# Mutating a minibinder against an Azospirillum response regulator

Target sequence: MLRIDTIAKPQSTYRTRAPGQPLRVMVVEHDMAAADALAAVVSDLGHTLCGMARTEAEAAELALRERPDLALLDVRLGGGDGIAAARRLKQDHGLRCIFLSGNSDHGTMARITETYPLGVVHKPFSHAQLKVALDLAARRLR

Starting binder sequence: DEEFDEDEEFYYFVSLFVYLYYSNPEKLKKKLSKKGKKLIDLLKKLEENDESEKAIEALKEFLKGKSKKEVKKIIESVQ

Structure prediction before any mutation:
Amino acid sequence: MLRIDTIAKPQSTYRTRAPGQPLRVMVVEHDMAAADALAAVVSDLGHTLCGMARTEAEAAELALRERPDLALLDVRLGGGDGIAAARRLKQDHGLRCIFLSGNSDHGTMARITETYPLGVVHKPFSHAQLKVALDLAARRLR
Amino acid sequence: DEEFDEDEEFYYFVSLFVYLYYSNPEKLKKKLSKKGKKLIDLLKKLEENDESEKAIEALKEFLKGKSKKEVKKIIESVQ
Repeated sequence: MLRIDTIAKPQSTYRTRAPGQPLRVMVVEHDMAAADALAAVVSDLGHTLCGMARTEAEAAELALRERPDLALLDVRLGGGDGIAAARRLKQDHGLRCIFLSGNSDHGTMARITETYPLGVVHKPFSHAQLKVALDLAARRLR
Repeated sequence: DEEFDEDEEFYYFVSLFVYLYYSNPEKLKKKLSKKGKKLIDLLKKLEENDESEKAIEALKEFLKGKSKKEVKKIIESVQ
């Protein structure tokens, strides 16, 4: 007896926030394998991957060109500070971020908190975690 | 257009709670009241059933029942 697929007529999933419009998501991650995995999850969740950047400079260029709704941004960018990068992207381009954080350290979370980001996602993350973070972000974006 | 007129700070605290729930749910559960512990169990069941939107709404209602000061203290105590 099927309990999930047949009993749950999935109308509730189509009753997300109206209009339920996909987000245009940019990924900012220095590790290409991690970036590819994020991109796949973003697409699987029904959002548009509008670009991938490995650096803040690439992210700024893509922000101008692609006009993403938000960025998924690694707190630790290769040669840079992801939290500082997020502040500059917001100030210069109006681009708001969900942070990807690997391991917490006290200073990092305090700095993240002070930016009032769209969200924070721990690494490693599940499909469910990223879905919830994106759903929450969508509620605050125009 | 729904009137979820919660401010940026409230949504940020919701997102932090979600972060803590996924990163260390047992530590979070230990810092919560009896009602909060029941919320954690409910969130796990809703997630297992792919009902994340209901989980978000349950969390929002739980946090609305508390002051922002209370919520901030809970989050800080888990960090």

The target was a response regulator from Azospirillum, or possibly one domain of it, and the binder was a helical protein of 79 residues. The site on the target combined a hydrophobic surface (Met109, Val120, Val121, Val132 and Leu136), a loop carrying Tyr116 and Pro117, and the positively charged Arg96, Arg139 and Arg140. The binder met it mainly through its first helix, with further contacts from the third and fourth.

All structures and binding effects described here were computed rather than measured, so however plausible, they remain predictions. Each step mutated the running best, which at first was the starting design.

## 1. Y12L and Y22L

The predicted grip of the Y12L and Y22L variant was looser than before. Binder Tyr12 had hydrogen-bonded to target Thr113 and rested against Tyr116 and Pro117, while binder Tyr22 had lain against target Ala128 and Gln129. Leucine has neither a ring nor a hydroxyl to reproduce those interactions. The variant could not be placed reliably on the target, so its contacts were unknown, and neither mutation could be blamed alone. Both were dropped.

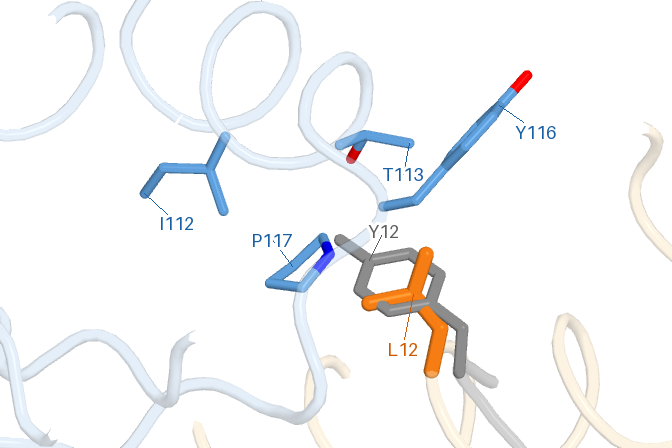
Y12L beside target Thr113, Tyr116 and Pro117, with the old side chain gray, the new one orange and target residues blue. Here and below, any dashes link polar atoms that lie close in one sampled model; the text follows the consensus of the predictions, so the two can differ.

## 2. Y11E and Y19E

Computed affinity following Y11E and Y19E turned out about unchanged. Binder Tyr11 had leaned on target Arg139 and Arg140, whereas Glu11 reached only Arg140. Binder Glu19 gave up the tyrosine's contacts with target Met109 and Val120, but stayed against Val121 and His122 and hydrogen-bonded to the His122 backbone. That bond may have offset some lost packing, although contacts also changed elsewhere. The starting design stayed the running best.

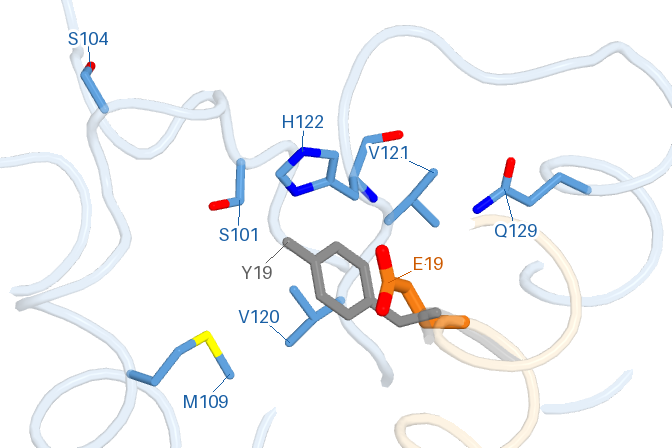
Y19E among target Met109, Val120, Val121 and His122.

## 3. Y11E

The binder bearing Y11E alone was predicted to stick about as well as the running best. Its Glu11 again touched target Arg140 and lost Arg139, forming no salt bridge. General attraction to this positive patch may have compensated for the missing ring. The mutation was not kept.

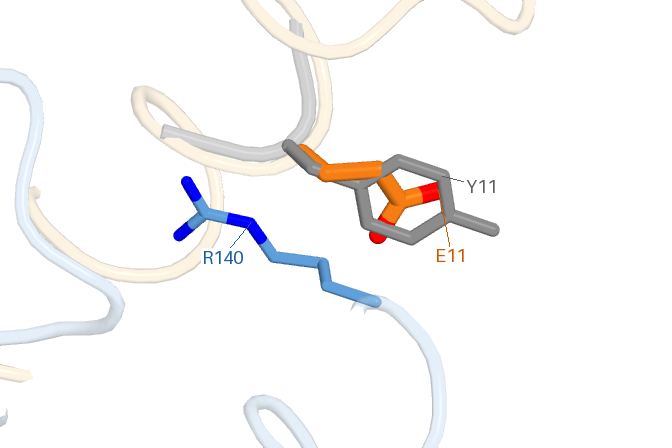
Y11E next to target Arg140, with the old binder laid onto the new pose.

## 4. Y22F

The Y22F variant's modelled grip was no tighter or looser than before. Binder Phe22 sat against target Ala128 and Gln129 just as the tyrosine had, which suggested that the hydroxyl contributed little. The running best kept its tyrosine.

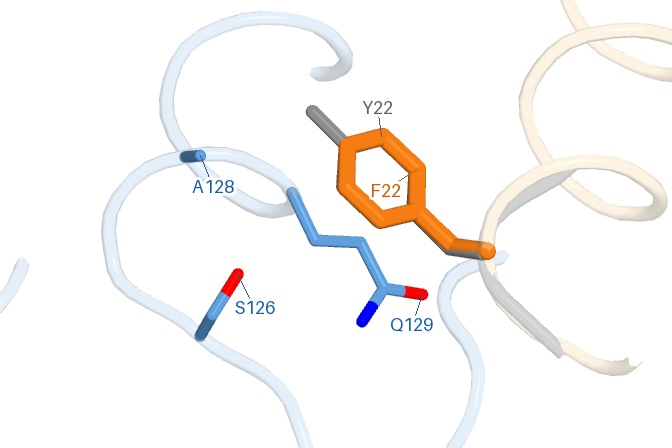
Y22F near target Ala128 and Gln129, with the old binder superimposed on the new pose.

## 5. E8Y and Y11W

Predicted affinity following E8Y and Y11W came out lower. Binder Glu8 had formed salt bridges with target Arg96 and Arg140. Tyr8 traded these for packing and hydrogen bonds with Arg140 and the backbone of target Tyr116, while binder Trp11 added contact with target Leu136. The binder shifted, and its Tyr12 lost a hydrogen bond to target Thr113. Lost charge pairing was a plausible cause, but so was the added bulk. Neither mutation was retained.

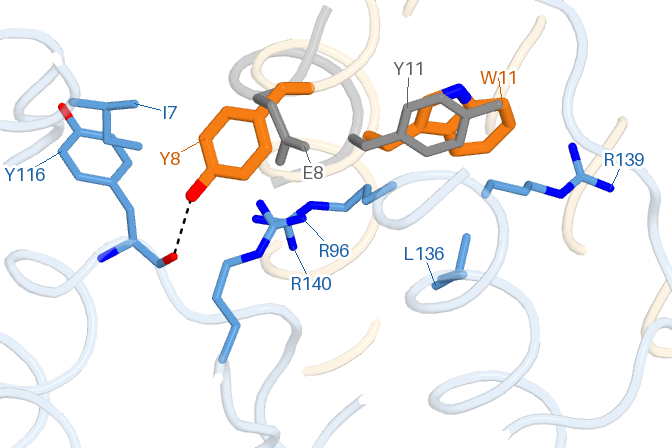
E8Y and Y11W among target Arg96, Tyr116, Leu136, Arg139 and Arg140, with the old binder laid onto the new pose.

## 6. E9G and Y19A

The binder bearing E9G and Y19A was expected to stick worse than the running best. Its Gly9 lost the contact that Glu9 had made with target Tyr116. Its Ala19 reached only target Val120, where tyrosine had also covered Met109, Val121 and His122, and the binder moved on the site. Either the reduced packing or glycine's tendency to destabilize helices could have been responsible. Both mutations were discarded.

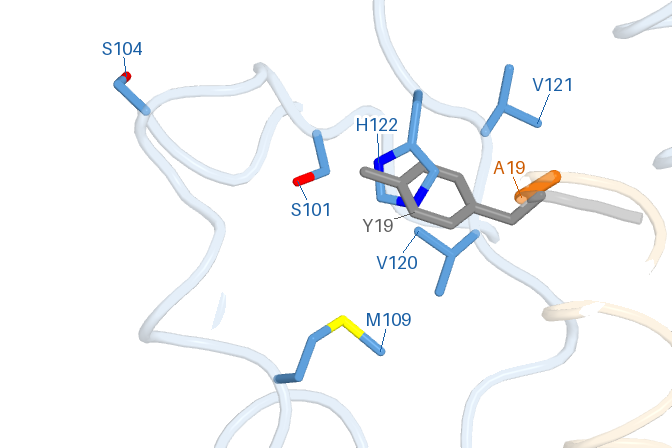
Y19A facing target Met109, Val120, Val121 and His122.

## 7. E8D

The E8D variant's predicted grip was far tighter than before. Binder Asp8 preserved the salt bridges to target Arg96 and Arg140, gained a hydrogen bond to Tyr116, and nestled against Tyr116 and Arg140. Binder Tyr12 gained contact with Arg140 and kept only its backbone hydrogen bond at target Thr113, while binder Glu9 left Tyr116.

Aspartate carries the same charge as glutamate on a side chain one carbon shorter, which probably allowed a closer fit with less flexibility to lose on binding. This variant became the running best.

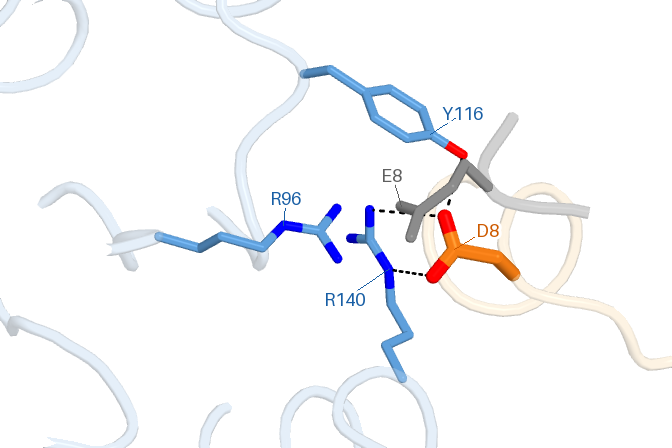
E8D with target Arg96, Tyr116 and Arg140.

## 8. V18I

Computed affinity following V18I turned out lower. Binder Val18 had sat against target Val132, but the larger Ile18 only grazed Val132 and Leu136. The binder shifted, and although hydrogen bonds formed elsewhere, its Asp8 lost hold of target Tyr116. The extra carbon apparently did not fit the existing arrangement, and valine stayed.

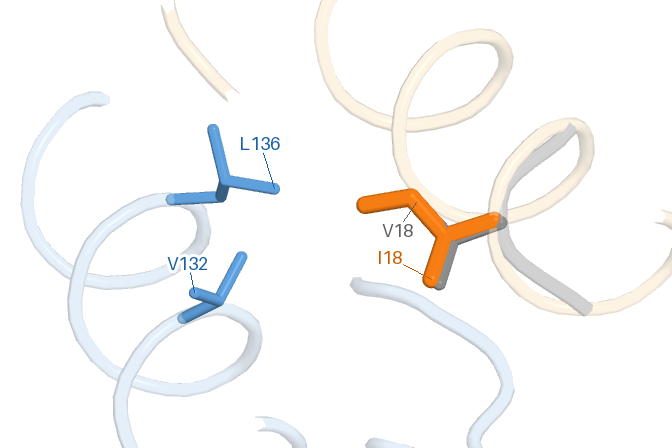
V18I near target Val132 and Leu136, with the old binder overlaid on the new pose.

## 9. Y22R

The binder bearing Y22R was predicted to stick far worse than the running best. Its Arg22 touched target Gln129 as the tyrosine had, but the pose changed and binder Val18 came away from target Val132. A flexible, positive side chain was probably a poor substitute for a ring at a site already rich in positive charge. The mutation was dropped.

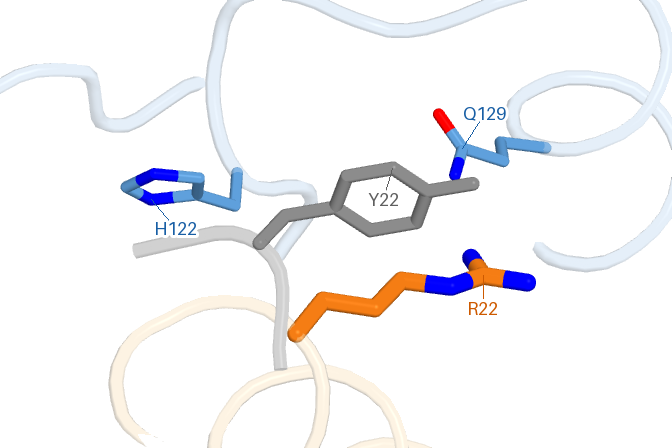
Y22R beside target His122 and Gln129.

## 10. S23Q

The S23Q variant's modelled grip was much the same as before. Binder Ser23 had rested on target His122, which the longer Gln23 merely brushed. That contact seemed to matter little, and serine remained.

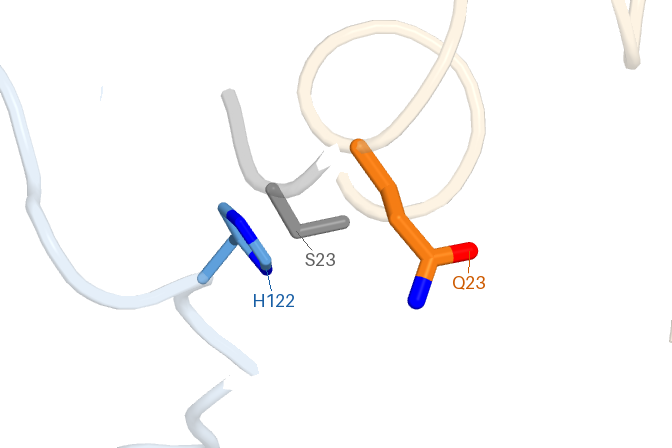
S23Q next to target His122.

## 11. Y11F

Predicted affinity following Y11F was far lower. Binder Tyr11 had lain against target Leu136, Arg139 and Arg140, whereas Phe11 exchanged Arg139 for Leu118. The binder shifted, its Asp8 lost the hydrogen bond to target Tyr116, and both Asp8 and Tyr12 lost packing against target Arg140.

Without its hydroxyl, the ring may have favored a more hydrophobic spot and pulled its neighbors out of place. A preference for a polar tip would also fit the earlier tolerance of glutamate. Tyrosine was retained.

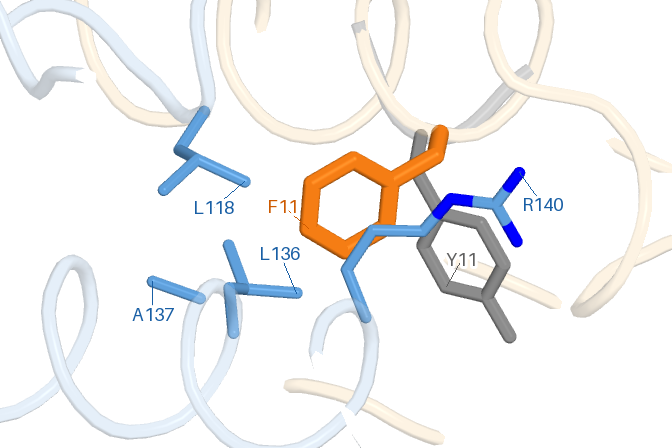
Y11F among target Leu118, Leu136 and Arg140, with the old binder laid onto the new pose.

## 12. V14I and E53S

The binder bearing V14I and E53S was expected to stick worse than the running best. Its Ile14 touched target Leu136 as valine had, and binder position 53 made no lasting contact before or after. The contacts did not explain the loss. Crowding by isoleucine or weakening of the fourth helix by serine were possibilities, and neither mutation was kept.

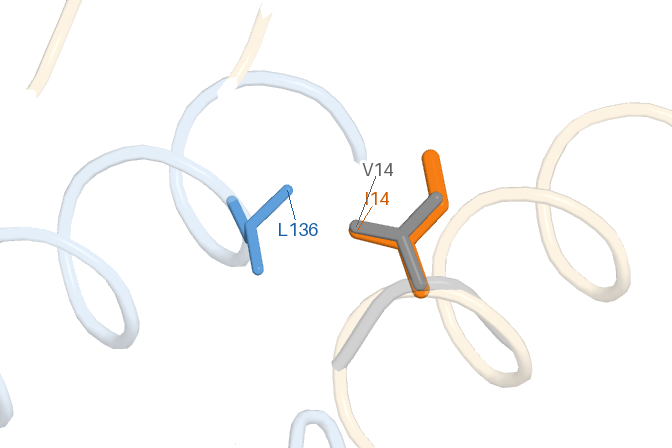
V14I against target Leu136.

## 13. Y11E and E53W

The computed grip of the Y11E and E53W variant was far looser than before. Binder Glu11 kept target Arg140 but lost Leu136 and Arg139, and binder Asp8 lost its packing against Arg140. Binder Trp53 made a new contact with the target's Tyr14.

Y11E had been neutral in the starting design, so either the tryptophan was costly or binder Tyr11 mattered more once Asp8 was present. This step could not separate the two, and both mutations were set aside.

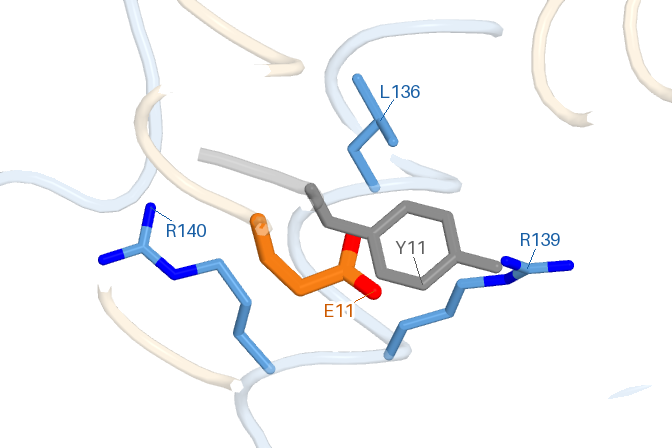
Y11E facing target Leu136, Arg139 and Arg140.

## 14. L16P and E57Y

Predicted affinity following L16P and E57Y turned out far lower. Binder Leu16 had only skimmed target Met109 and Val120, and binder Glu57 had lightly touched target Arg139. No dependable pose emerged for the variant. Proline lacks the backbone hydrogen that a helix needs for its hydrogen bonding, so disruption of the first helix was a likely cause, though E57Y was not tested alone. Neither was carried forward.

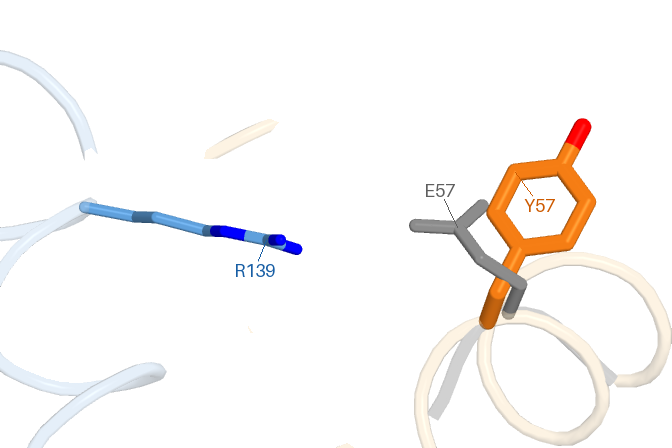
E57Y near target Arg139, with the variant laid onto the earlier design's pose.

## 15. D8W and Q79I

The binder bearing D8W and Q79I was predicted to stick far worse than the running best. Its Trp8 still lay against target Tyr116 and Arg140, but the salt bridges and the Tyr116 hydrogen bond were gone, and the pose shifted. At the binder's C terminus, Ile79 added target Asp105 and His106 to the existing Met109 contact. As in step 5, removing the negative charge at position 8 was a likely but unisolated cause. Both mutations were rejected.

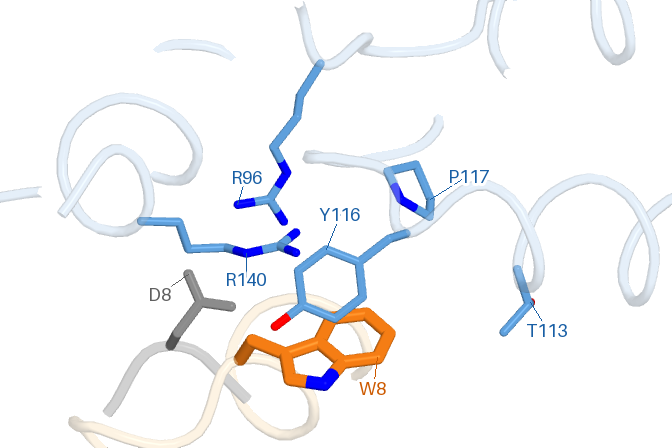
D8W among target Arg96, Tyr116 and Arg140.

## 16. V14A

The V14A variant's modelled grip was tighter than before. Binder Ala14 still touched target Leu136, while binder Glu47 gained contact with target Ala128 and binder Ile56 with target Asp135. The smaller side chain may have let the other helices settle closer, and alanine also favors a helix more than valine does. V14A joined E8D in the running best.

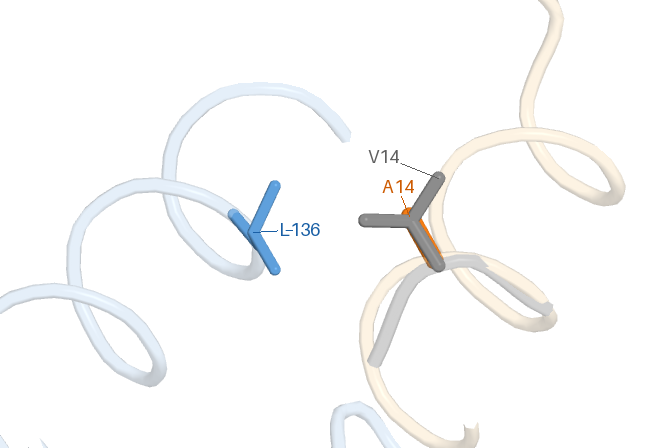
V14A against target Leu136.

## 17. G65S and Q79L

Computed affinity following G65S and Q79L came out higher. Binder position 65, in the fourth helix, had no persistent target contact as either residue. Binder Gln79 had rested on target Met109, whereas Leu79 lightly brushed His106, Met109 and Thr113. Such faint contacts did not clearly explain the gain. Serine may have steadied the helix, or leucine may have suited the surface around Met109. Both mutations were carried forward.

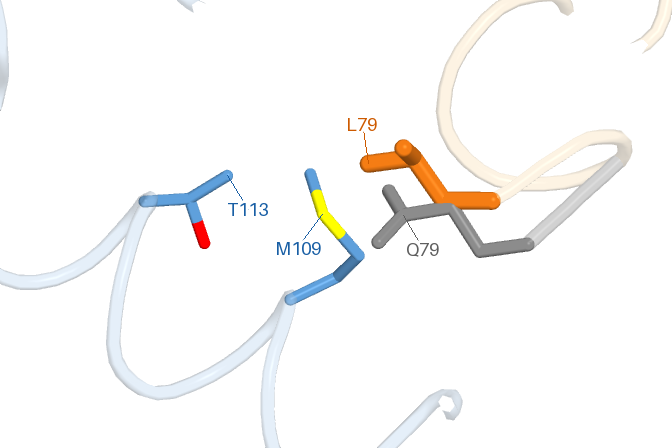
Q79L near target Met109 and Thr113.

## 18. V18I and D50F

The binder bearing V18I and D50F was expected to stick far worse than the running best. In a binder loop, Phe50 reached target His127, Ala128 and Lys131, where Asp50 had made no stable contact. However, binder Ile18 again only grazed target Val132 and Leu136. Binder Tyr11 lost a hydrogen bond it had by then formed with target Arg139, binder Tyr12 lost its bond to the target's Thr113 backbone, and binder Asp8 lost packing against target Arg140. Step 8 made V18I a suspect, but the share due to D50F was unknown. Neither was kept.

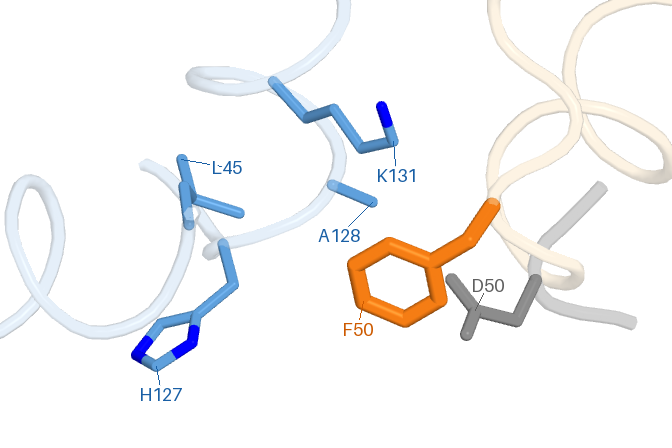
D50F beside target His127, Ala128 and Lys131.

## The final design

The best design overall came from step 17 and carried E8D, V14A, G65S and Q79L. It had a confidently modelled interface and was predicted to bind far better than the starting design.

Final binder sequence: DEEFDEDDEFYYFASLFVYLYYSNPEKLKKKLSKKGKKLIDLLKKLEENDESEKAIEALKEFLKSKSKKEVKKIIESVL

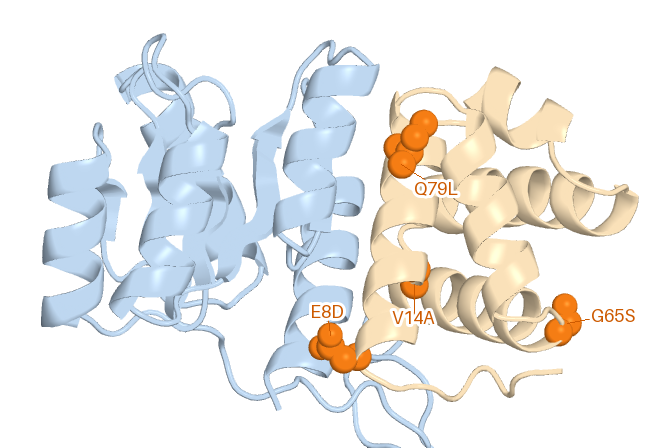
The whole final complex, with the target pale blue, the binder pale orange and the side chains changed by E8D, V14A, G65S and Q79L as orange spheres.

## What this target wants from a binder

The predictions favored an interface carried by the binder's first helix, above all by a short acidic side chain at position 8 that engaged target Arg96, Tyr116 and Arg140. Alongside it, they favored binder Tyr11, hydroxyl included, against target Leu136, Arg139 and Arg140. Binder Tyr12 linked the target's Thr113 backbone to the same patch, although it was never mutated alone.

Facing target Leu136 and Val132, compact hydrophobic residues did best: alanine at binder position 14 and valine at 18. Binder position 22 accepted tyrosine or phenylalanine, and position 23 serine or glutamine. Binder Tyr19 covered the target strand from Val120 to His122, though glutamate was tolerated there in a double mutant. Binder Ser65 and Leu79 were favored as a pair.

The predictions argued against phenylalanine at binder position 11, isoleucine at 18 and arginine at 22. With less certainty, because they came in pairs of mutations, they also argued against aromatic residues at position 8, alanine at 19, and proline or glycine within the first helix. Larger side chains often added contacts, but predicted binding still fell when the interactions around binder position 8 were disturbed.